# A minibinder for a cyanobacterial L,D-transpeptidase

The target is an L,D-transpeptidase from Cyanophyceae.

Target sequence: MNFWQVLATTTVITTLSTNLVQGAEMIATQTDETIGIGLKVYQVQLIDDNGQTVDTIRAVSGRAGKQTPSHKAGSQTPLPFGIYQFSMPGSVSHPGGEFGGAWSPIIPTFETGRSGIGLHYDPSAFKNNGQAGTAGCLATPTIEEREIMTQFIRAYKPTQITVRDSSLPNLPNRKPLSLPFTESL

Starting binder: SLEQIAQINKEEAQIIKDHTQKMIDTAQDDSLGEEEKAEEIADILKQMAMLAKIAATMRREVLEEMAAEAQ

The predicted pose of the binder on its target:
Amino acid sequence: MNFWQVLATTTVITTLSTNLVQGAEMIATQTDETIGIGLKVYQVQLIDDNGQTVDTIRAVSGRAGKQTPSHKAGSQTPLPFGIYQFSMPGSVSHPGGEFGGAWSPIIPTFETGRSGIGLHYDPSAFKNNGQAGTAGCLATPTIEEREIMTQFIRAYKPTQITVRDSSLPNLPNRKPLSLPFTESL
Amino acid sequence: SLEQIAQINKEEAQIIKDHTQKMIDTAQDDSLGEEEKAEEIADILKQMAMLAKIAATMRREVLEEMAAEAQ
């Protein structure tokens, strides 16, 4: 084996290794589908370090009757579209109550009045009592999806979740004022 | 880790700031009657209380992990 063959082999291995170093992430796409008493469904792709979708789960956000995303704190509307960072990658805590035994905090990378956002389970998602949904967090509608999400976060430690509209690049009004600066605490 | 505790505390401080500002704005909103103001402020206070419990849960679980790792 000559010197040049050793160099070529090393280069190929290095190139393949760089393709394997992608951070895991989540992509939540709001759809027009609804569950319960009118909660819009997000399709959430769970994407591994190789860029492959390893599972897809559902989520909901905001209260029934308040399904238009907003930047206003306390509005009980869905979290704004944009990129969020996990502030504690790989961590899932277990608060009770409306958070359903799962919580992982995410922080907007863009300027907004919304804070206290996380991923959880919504035990109220299918209830017909007028209080279904969340105060604005993104939550799975079932325990099974809670467990899939929890295992993914712990195992793959995603660093970001993108929340986006199903009316992707073809919509004329998809040019919102984007702020490249994010105020992280 | 201690960095995680600091991050939790920083996030809780931001939550308090944002929700306190929303309560102030609600109290000063002349388009709302007094009962509407009271109901909105009570909802904001309930949300703050729930988020404070989450922050406490996160801190406890981080501290438990740190104690287990120190073994």

All structures and binding effects described here are computed predictions, not measurements.

## Along the two helices

What happens when the starting binder has aspartate in place of Glu11 and alanine in place of Lys22?

Result: Predicted binding is stronger, and this mutant becomes the running best. Asp11 keeps the hydrogen bond to target Ser87 but no longer reaches Ile107, while Ala22 still rests on target Ala73. Binder His19 now meets Ala73 too, and binder Thr26 hydrogen-bonds to target Lys72. Shorter side chains may let helix 1 settle closer, though neither mutation is tested alone.

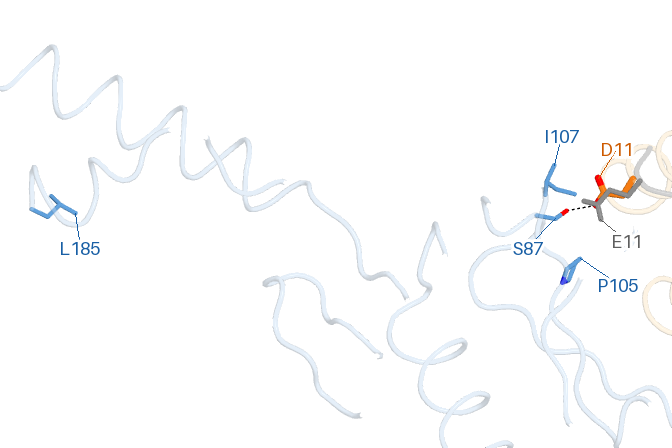
Aspartate in place of Glu11 near target Ser87 and Ile107, with the old side chain gray, the new one orange and target residues blue. Throughout, dashed lines are the polar contacts of just the one model drawn; the text goes by what most predictions agree on, which may be fewer bonds.

How does the running best fare with tyrosine in place of Met58 and asparagine in place of Glu61?

Result: Computed binding goes down sharply. Tyr58 adds contacts with target Met88, Ser91 and Ser93, including hydrogen bonds to Ser91, but leaves Trp103. Asn61 only grazes target Ser93 and His94, losing the glutamate's hydrogen bond to the His94 backbone. The new contacts apparently cannot replace the old.

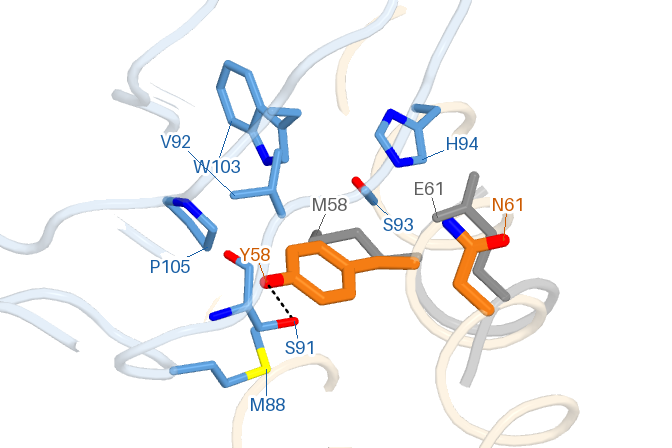
Tyrosine in place of Met58 and asparagine in place of Glu61, with target Ser91, His94 and Trp103.

What about leucine in place of Ile15 and valine in place of Glu40?

Result: The pair is expected to reduce affinity. Leu15 loses the isoleucine's packing against target Ser115 and Gly116, and Val40 trades a salt bridge with target Lys72 for contact with Gly74. Binder His19 shifts from target Ala73 to Ser115, and Thr26 lets go of target Lys72, suggesting that helix 1 sits differently.

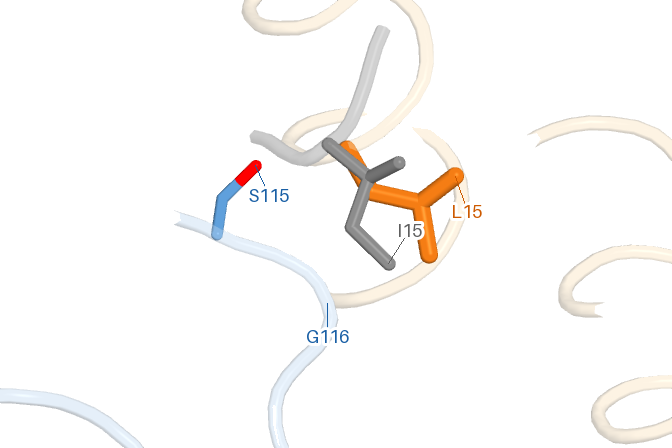
Leucine in place of Ile15, beside target Ser115 and Gly116.

Does the binder benefit from tyrosine in place of Gln7 and tryptophan in place of Thr26?

Result: Predicted binding is weaker. Tyr7, like the glutamine, only brushes the target. Trp26 lies against target Lys72 without the threonine's hydrogen bond. Binder Glu40 also loses its salt bridge to that lysine, and Asp11 its bond to target Ser87, so added bulk seems to cost polar contacts.

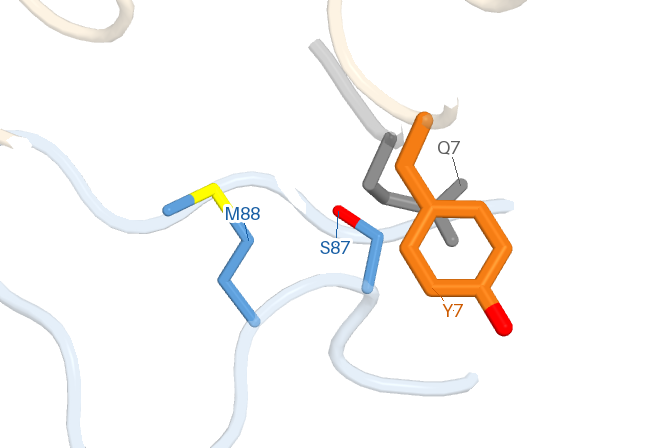
Tyrosine in place of Gln7, near target Ser87 and Met88.

What follows from valine in place of Thr57 and isoleucine in place of Glu61?

Result: This is computed to be strongly unfavorable. Val57 loses the threonine's contact with target Pro95. Ile61 still touches target Ser93, but a hydrocarbon side chain cannot hydrogen-bond to the His94 backbone. Binder Glu40's salt bridge also disappears.

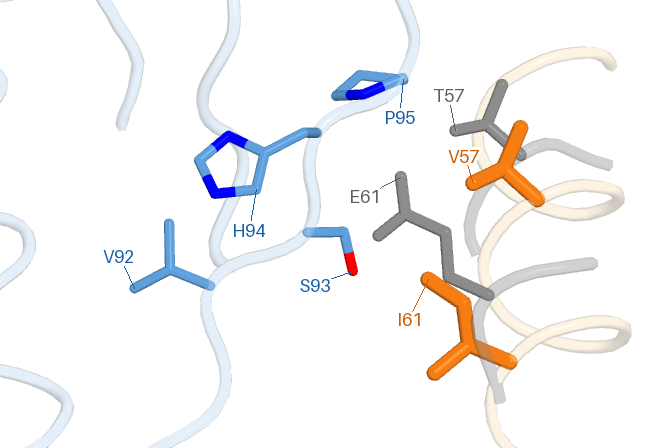
Valine in place of Thr57 and isoleucine in place of Glu61, with target Ser93, His94 and Pro95.

## Around the target's Ser115, Gly74 and His94

What is the effect of valine in place of Ile15 and aspartate in place of Glu40?

Result: Computed binding is about the same, and the running best stays. Val15 keeps contact with target Ser115, though not Gly116, and the shorter Asp40 no longer reaches target Lys72. That salt bridge therefore looks dispensable.

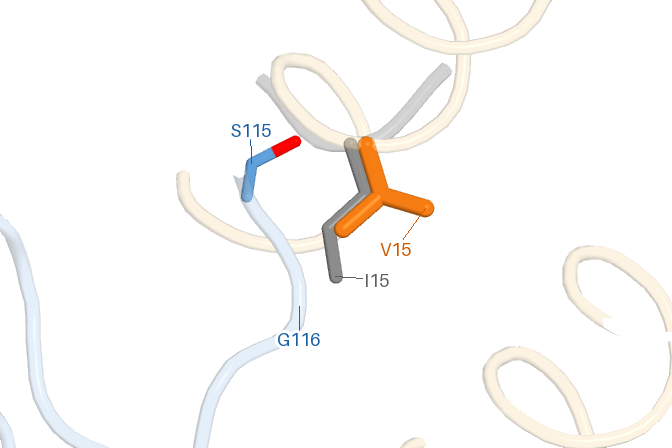
Valine in place of Ile15, beside target Ser115 and Gly116.

How do arginine in place of His19 and phenylalanine in place of Leu51 compare with the running best?

Result: They are expected to reduce affinity. Arg19 leaves target Ala73 to hydrogen-bond with the Ser115 backbone, and Phe51 adds target Trp103 to its contact with Gly116. Meanwhile binder Asp18 stops packing against target Ser115, and Thr26 loses its hydrogen bond. The larger residues may nudge helix 1 out of position.

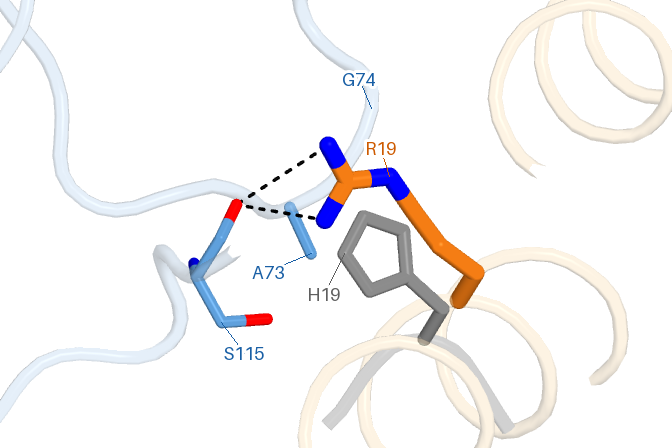
Arginine in place of His19, with target Ala73, Gly74 and Ser115.

Suppose the binder has phenylalanine in place of Ile54 and aspartate in place of Glu61?

Result: Predicted binding is much weaker. Phe54 meets the same target aromatics as the isoleucine, Phe99 and Trp103. Asp61 keeps the charge but, being a carbon shorter, hardly reaches target Ser93 and His94 and loses the backbone hydrogen bond. That is the clearest change, although the new ring may also fit poorly.

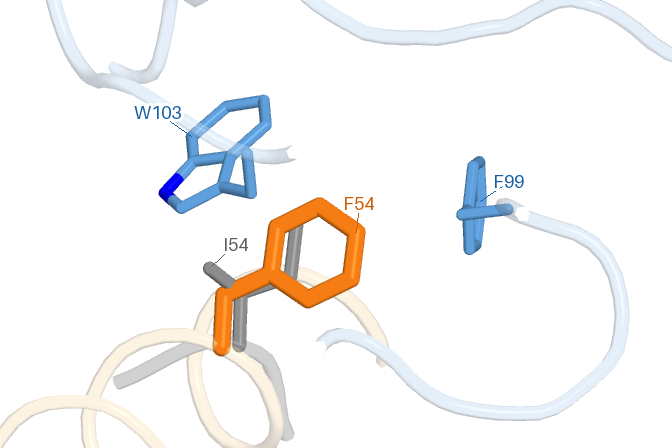
Phenylalanine in place of Ile54, with target Phe99 and Trp103.

What changes with glutamate in place of Gln4 and alanine in place of Gln47?

Result: Predicted affinity is essentially unchanged, and neither mutation is kept. Glu4 rests on target Met88 as the glutamine does. Ala47 gives up a hydrogen bond to the target's Gly74 backbone, which appears in only some models and probably contributes little.

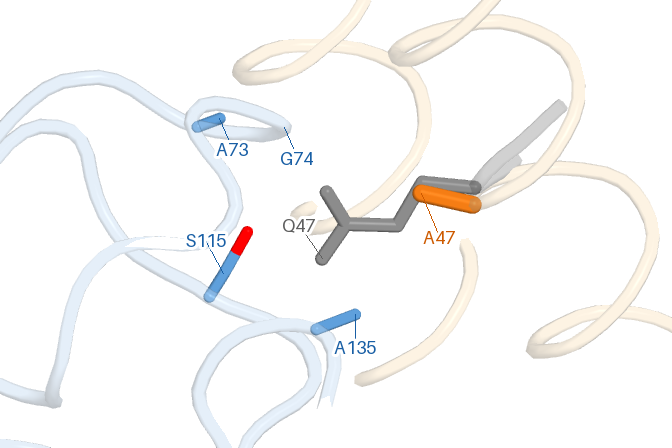
Alanine in place of Gln47, near target Gly74 and Ala135.

And with serine in place of His19 and aspartate in place of Glu61?

Result: Computed binding goes down. Asp61 does reach the target's His94 backbone this time, but without the glutamate's packing on Ser93 and His94. The small Ser19 leaves target Ala73, and binder Ile15, Asp18 and Thr26 all lose contacts. Keeping the backbone bond is evidently not enough here.

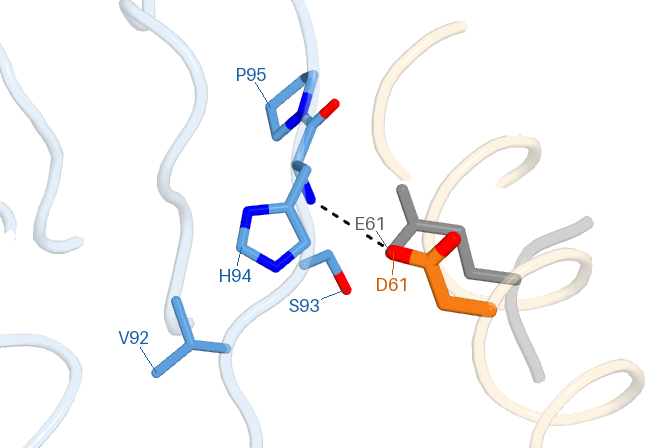
Aspartate in place of Glu61, beside target Ser93 and His94.

What do leucine in place of Ile15 and methionine in place of Glu61 do?

Result: The combination is computed to be unfavorable. Leu15 here preserves the packing on target Ser115 and Gly116. Met61 is long enough to touch target Ser93 but loses His94, suggesting that length cannot stand in for a good hydrogen-bond acceptor.

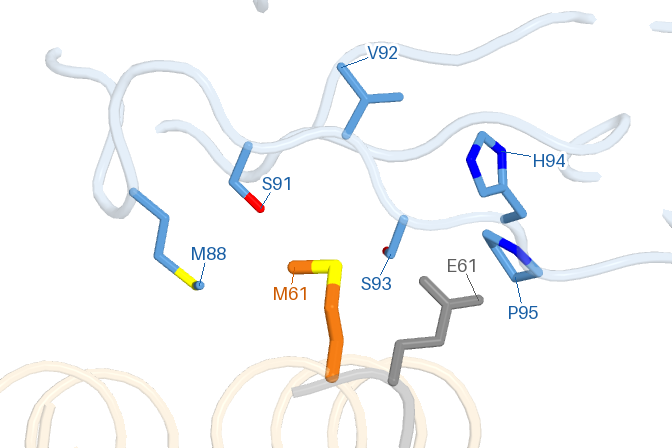
Methionine in place of Glu61, beside target Ser93 and His94.

## Facing the target's Glu98 and Phe99

How does the binder respond to lysine in place of Met50 and lysine in place of Ala68?

Result: These mutations are expected to enhance affinity, and both join the running best. Lys50 keeps the methionine's packing on target Glu98 and Phe99 and adds a salt bridge to Glu98, despite the like charge of target Arg63 nearby. Position 68 has no lasting target contact before or after, so Lys50 is the likelier cause, though it is not isolated.

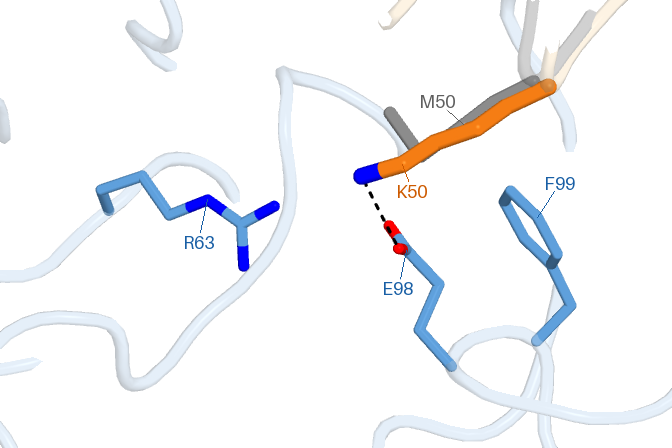
Lysine in place of Met50, with target Arg63, Glu98 and Phe99.

What if that binder has glutamate in place of Lys50 and valine in place of Glu61?

Result: Computed binding drops steeply. Glu50 forfeits the salt bridge, is plausibly repelled by target Glu98, and scarcely meets Phe99. Val61 loses both target Ser93 and His94, so helix 2 gives up its hold at separate sites.

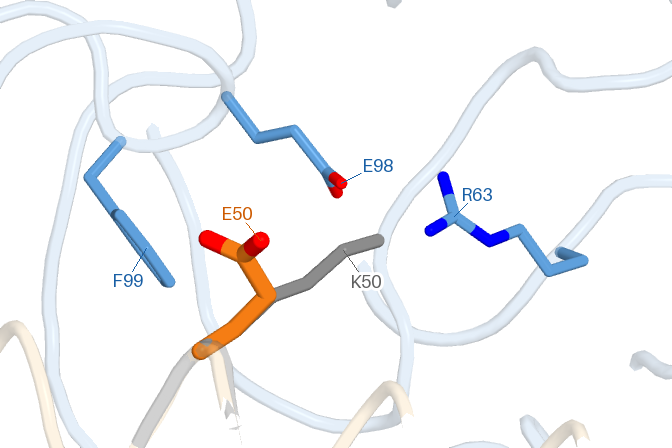
Glutamate in place of Lys50, with target Arg63, Glu98 and Phe99.

How do leucine in place of Ile54 and phenylalanine in place of Met58 fare?

Result: Predicted binding is weaker. Leu54 retains target Pro95, Phe99 and Trp103. Phe58 keeps target Trp103 and Pro105 and adds Met88, Ser91 and Ser93, while binder Lys50 slips off target Phe99. The contacts do not clearly explain the decline, though the rigid ring may fit less well than flexible methionine.

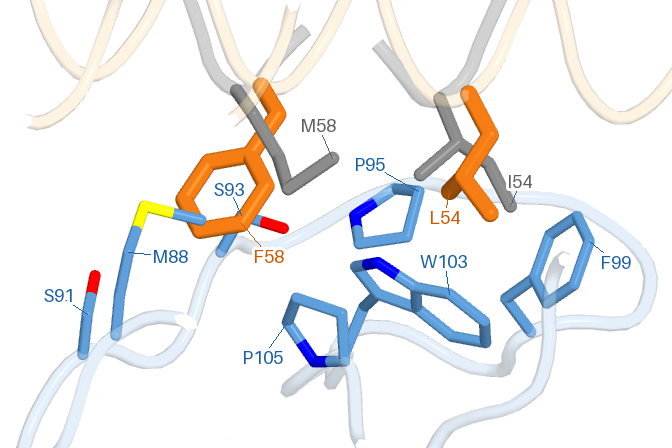
Leucine in place of Ile54 and phenylalanine in place of Met58, with target Pro95, Phe99, Trp103 and Pro105.

What comes of glutamate in place of Gln7 and asparagine in place of Lys50?

Result: The mutant is expected to reduce affinity. Glu7 keeps the contact with target Ser87. The short, neutral Asn50 still touches target Phe99 but loses Glu98, which probably outweighs a new hydrogen bond from binder Asp43 to target Gln76.

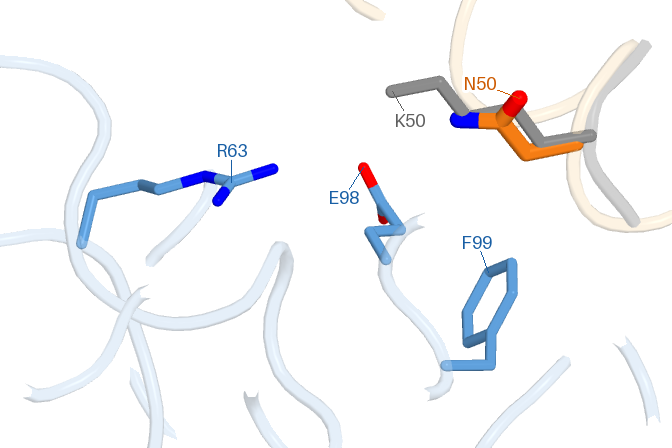
Asparagine in place of Lys50, with target Arg63, Glu98 and Phe99.

What about asparagine in place of Asp18 and arginine in place of Lys50?

Result: Computed binding goes down. Arg50 reproduces the lysine's contacts, salt bridge included. Asn18 still hydrogen-bonds to target Ser115 but leaves Gly113, and binder His19 and Thr26 lose target Ala73 and Lys72. The visible losses lie on helix 1, so arginine may not be responsible.

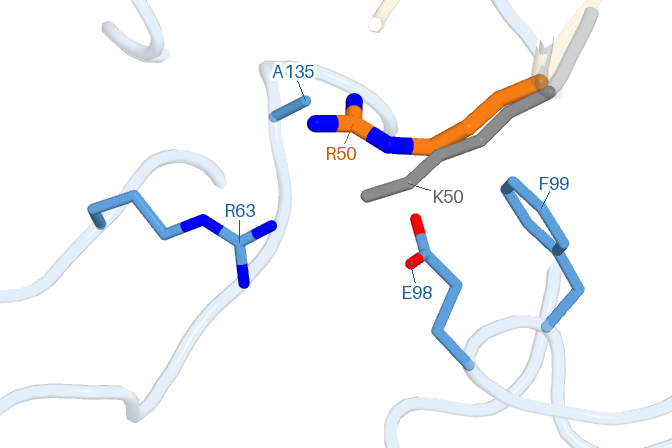
Arginine in place of Lys50, with target Arg63, Glu98 and Phe99.

## Helix 1 against the target's Gly116 and Met88

What happens with phenylalanine in place of Ile15 and glutamate in place of Gln28?

Result: The pair is computed to be unfavorable. Position 28 stays clear of the target, while Phe15 keeps target Gly116 but leaves Ser115. Some contacts form elsewhere, yet binder Asp18 loses its packing on that serine and Thr26 its hydrogen bond. The ring may be too bulky to lie against this loop.

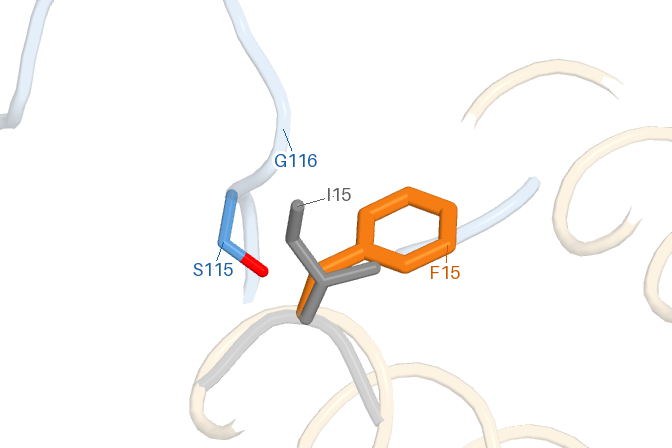
Phenylalanine in place of Ile15, beside target Ser115 and Gly116.

Does predicted affinity shift with leucine in place of Ile8 and glutamate in place of Gln47?

Result: Predicted binding is weaker. Leu8 still rests on target Met88, Glu47 skims target Ala135 as the glutamine does, and binder Glu61 even gains a hydrogen bond to target Ser93. The contacts leave this outcome unexplained.

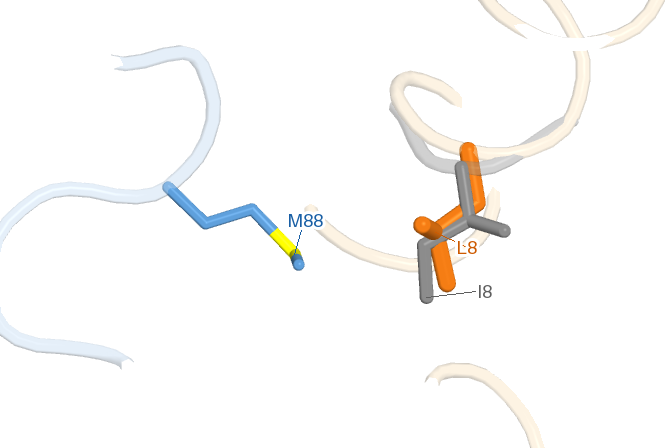
Leucine in place of Ile8, beside target Met88.

## The assembled interface

The best design overall has aspartate in place of Glu11, alanine in place of Lys22, lysine in place of Met50 and lysine in place of Ala68. Its predicted binding is much stronger than the starting binder's, and its interface is modelled with confidence.

Final binder: SLEQIAQINKDEAQIIKDHTQAMIDTAQDDSLGEEEKAEEIADILKQMAKLAKIAATMRREVLEEMAKEAQ

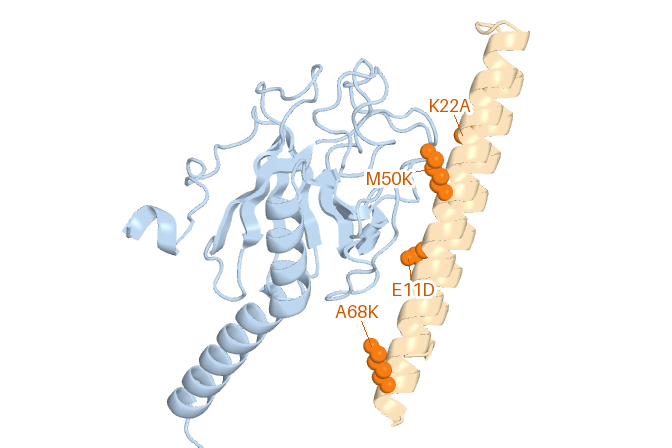
The whole final complex, with the target pale blue, the binder pale orange and side chains that differ from the start as orange spheres.

## What the target wants

Mutations come in pairs throughout, so preferences at single positions are inferences.

On helix 2, the predictions most consistently favor Glu61, which both packs on target Ser93 and hydrogen-bonds to the His94 backbone. Every mutant with a shorter or hydrophobic residue there has weaker predicted binding. Position 50 appears to suit lysine, whose long chain lies on target Phe99 while its charge pairs with Glu98. Nonaromatic, hydrophobic Ile54 and Met58 cover target Pro95, Phe99, Trp103 and Pro105, with Leu51 against Gly116.

On helix 1, the predictions favor Ile8 on target Met88, Asp11 bonded to target Ser87, and a small residue at 22 against target Ala73. Target Ser115 is best met by Asp18 and a beta-branched residue at 15, either isoleucine or valine. Binder His19 on target Ala73 and Thr26 bonded to target Lys72 seem to mark a well-seated helix.

Binder positions 4 and 40 look more forgiving, as does alanine at 47. The predictions argue against replacing Glu61, putting an acidic or short neutral residue at 50, and adding aromatic bulk at the interface, even where it brings new contacts.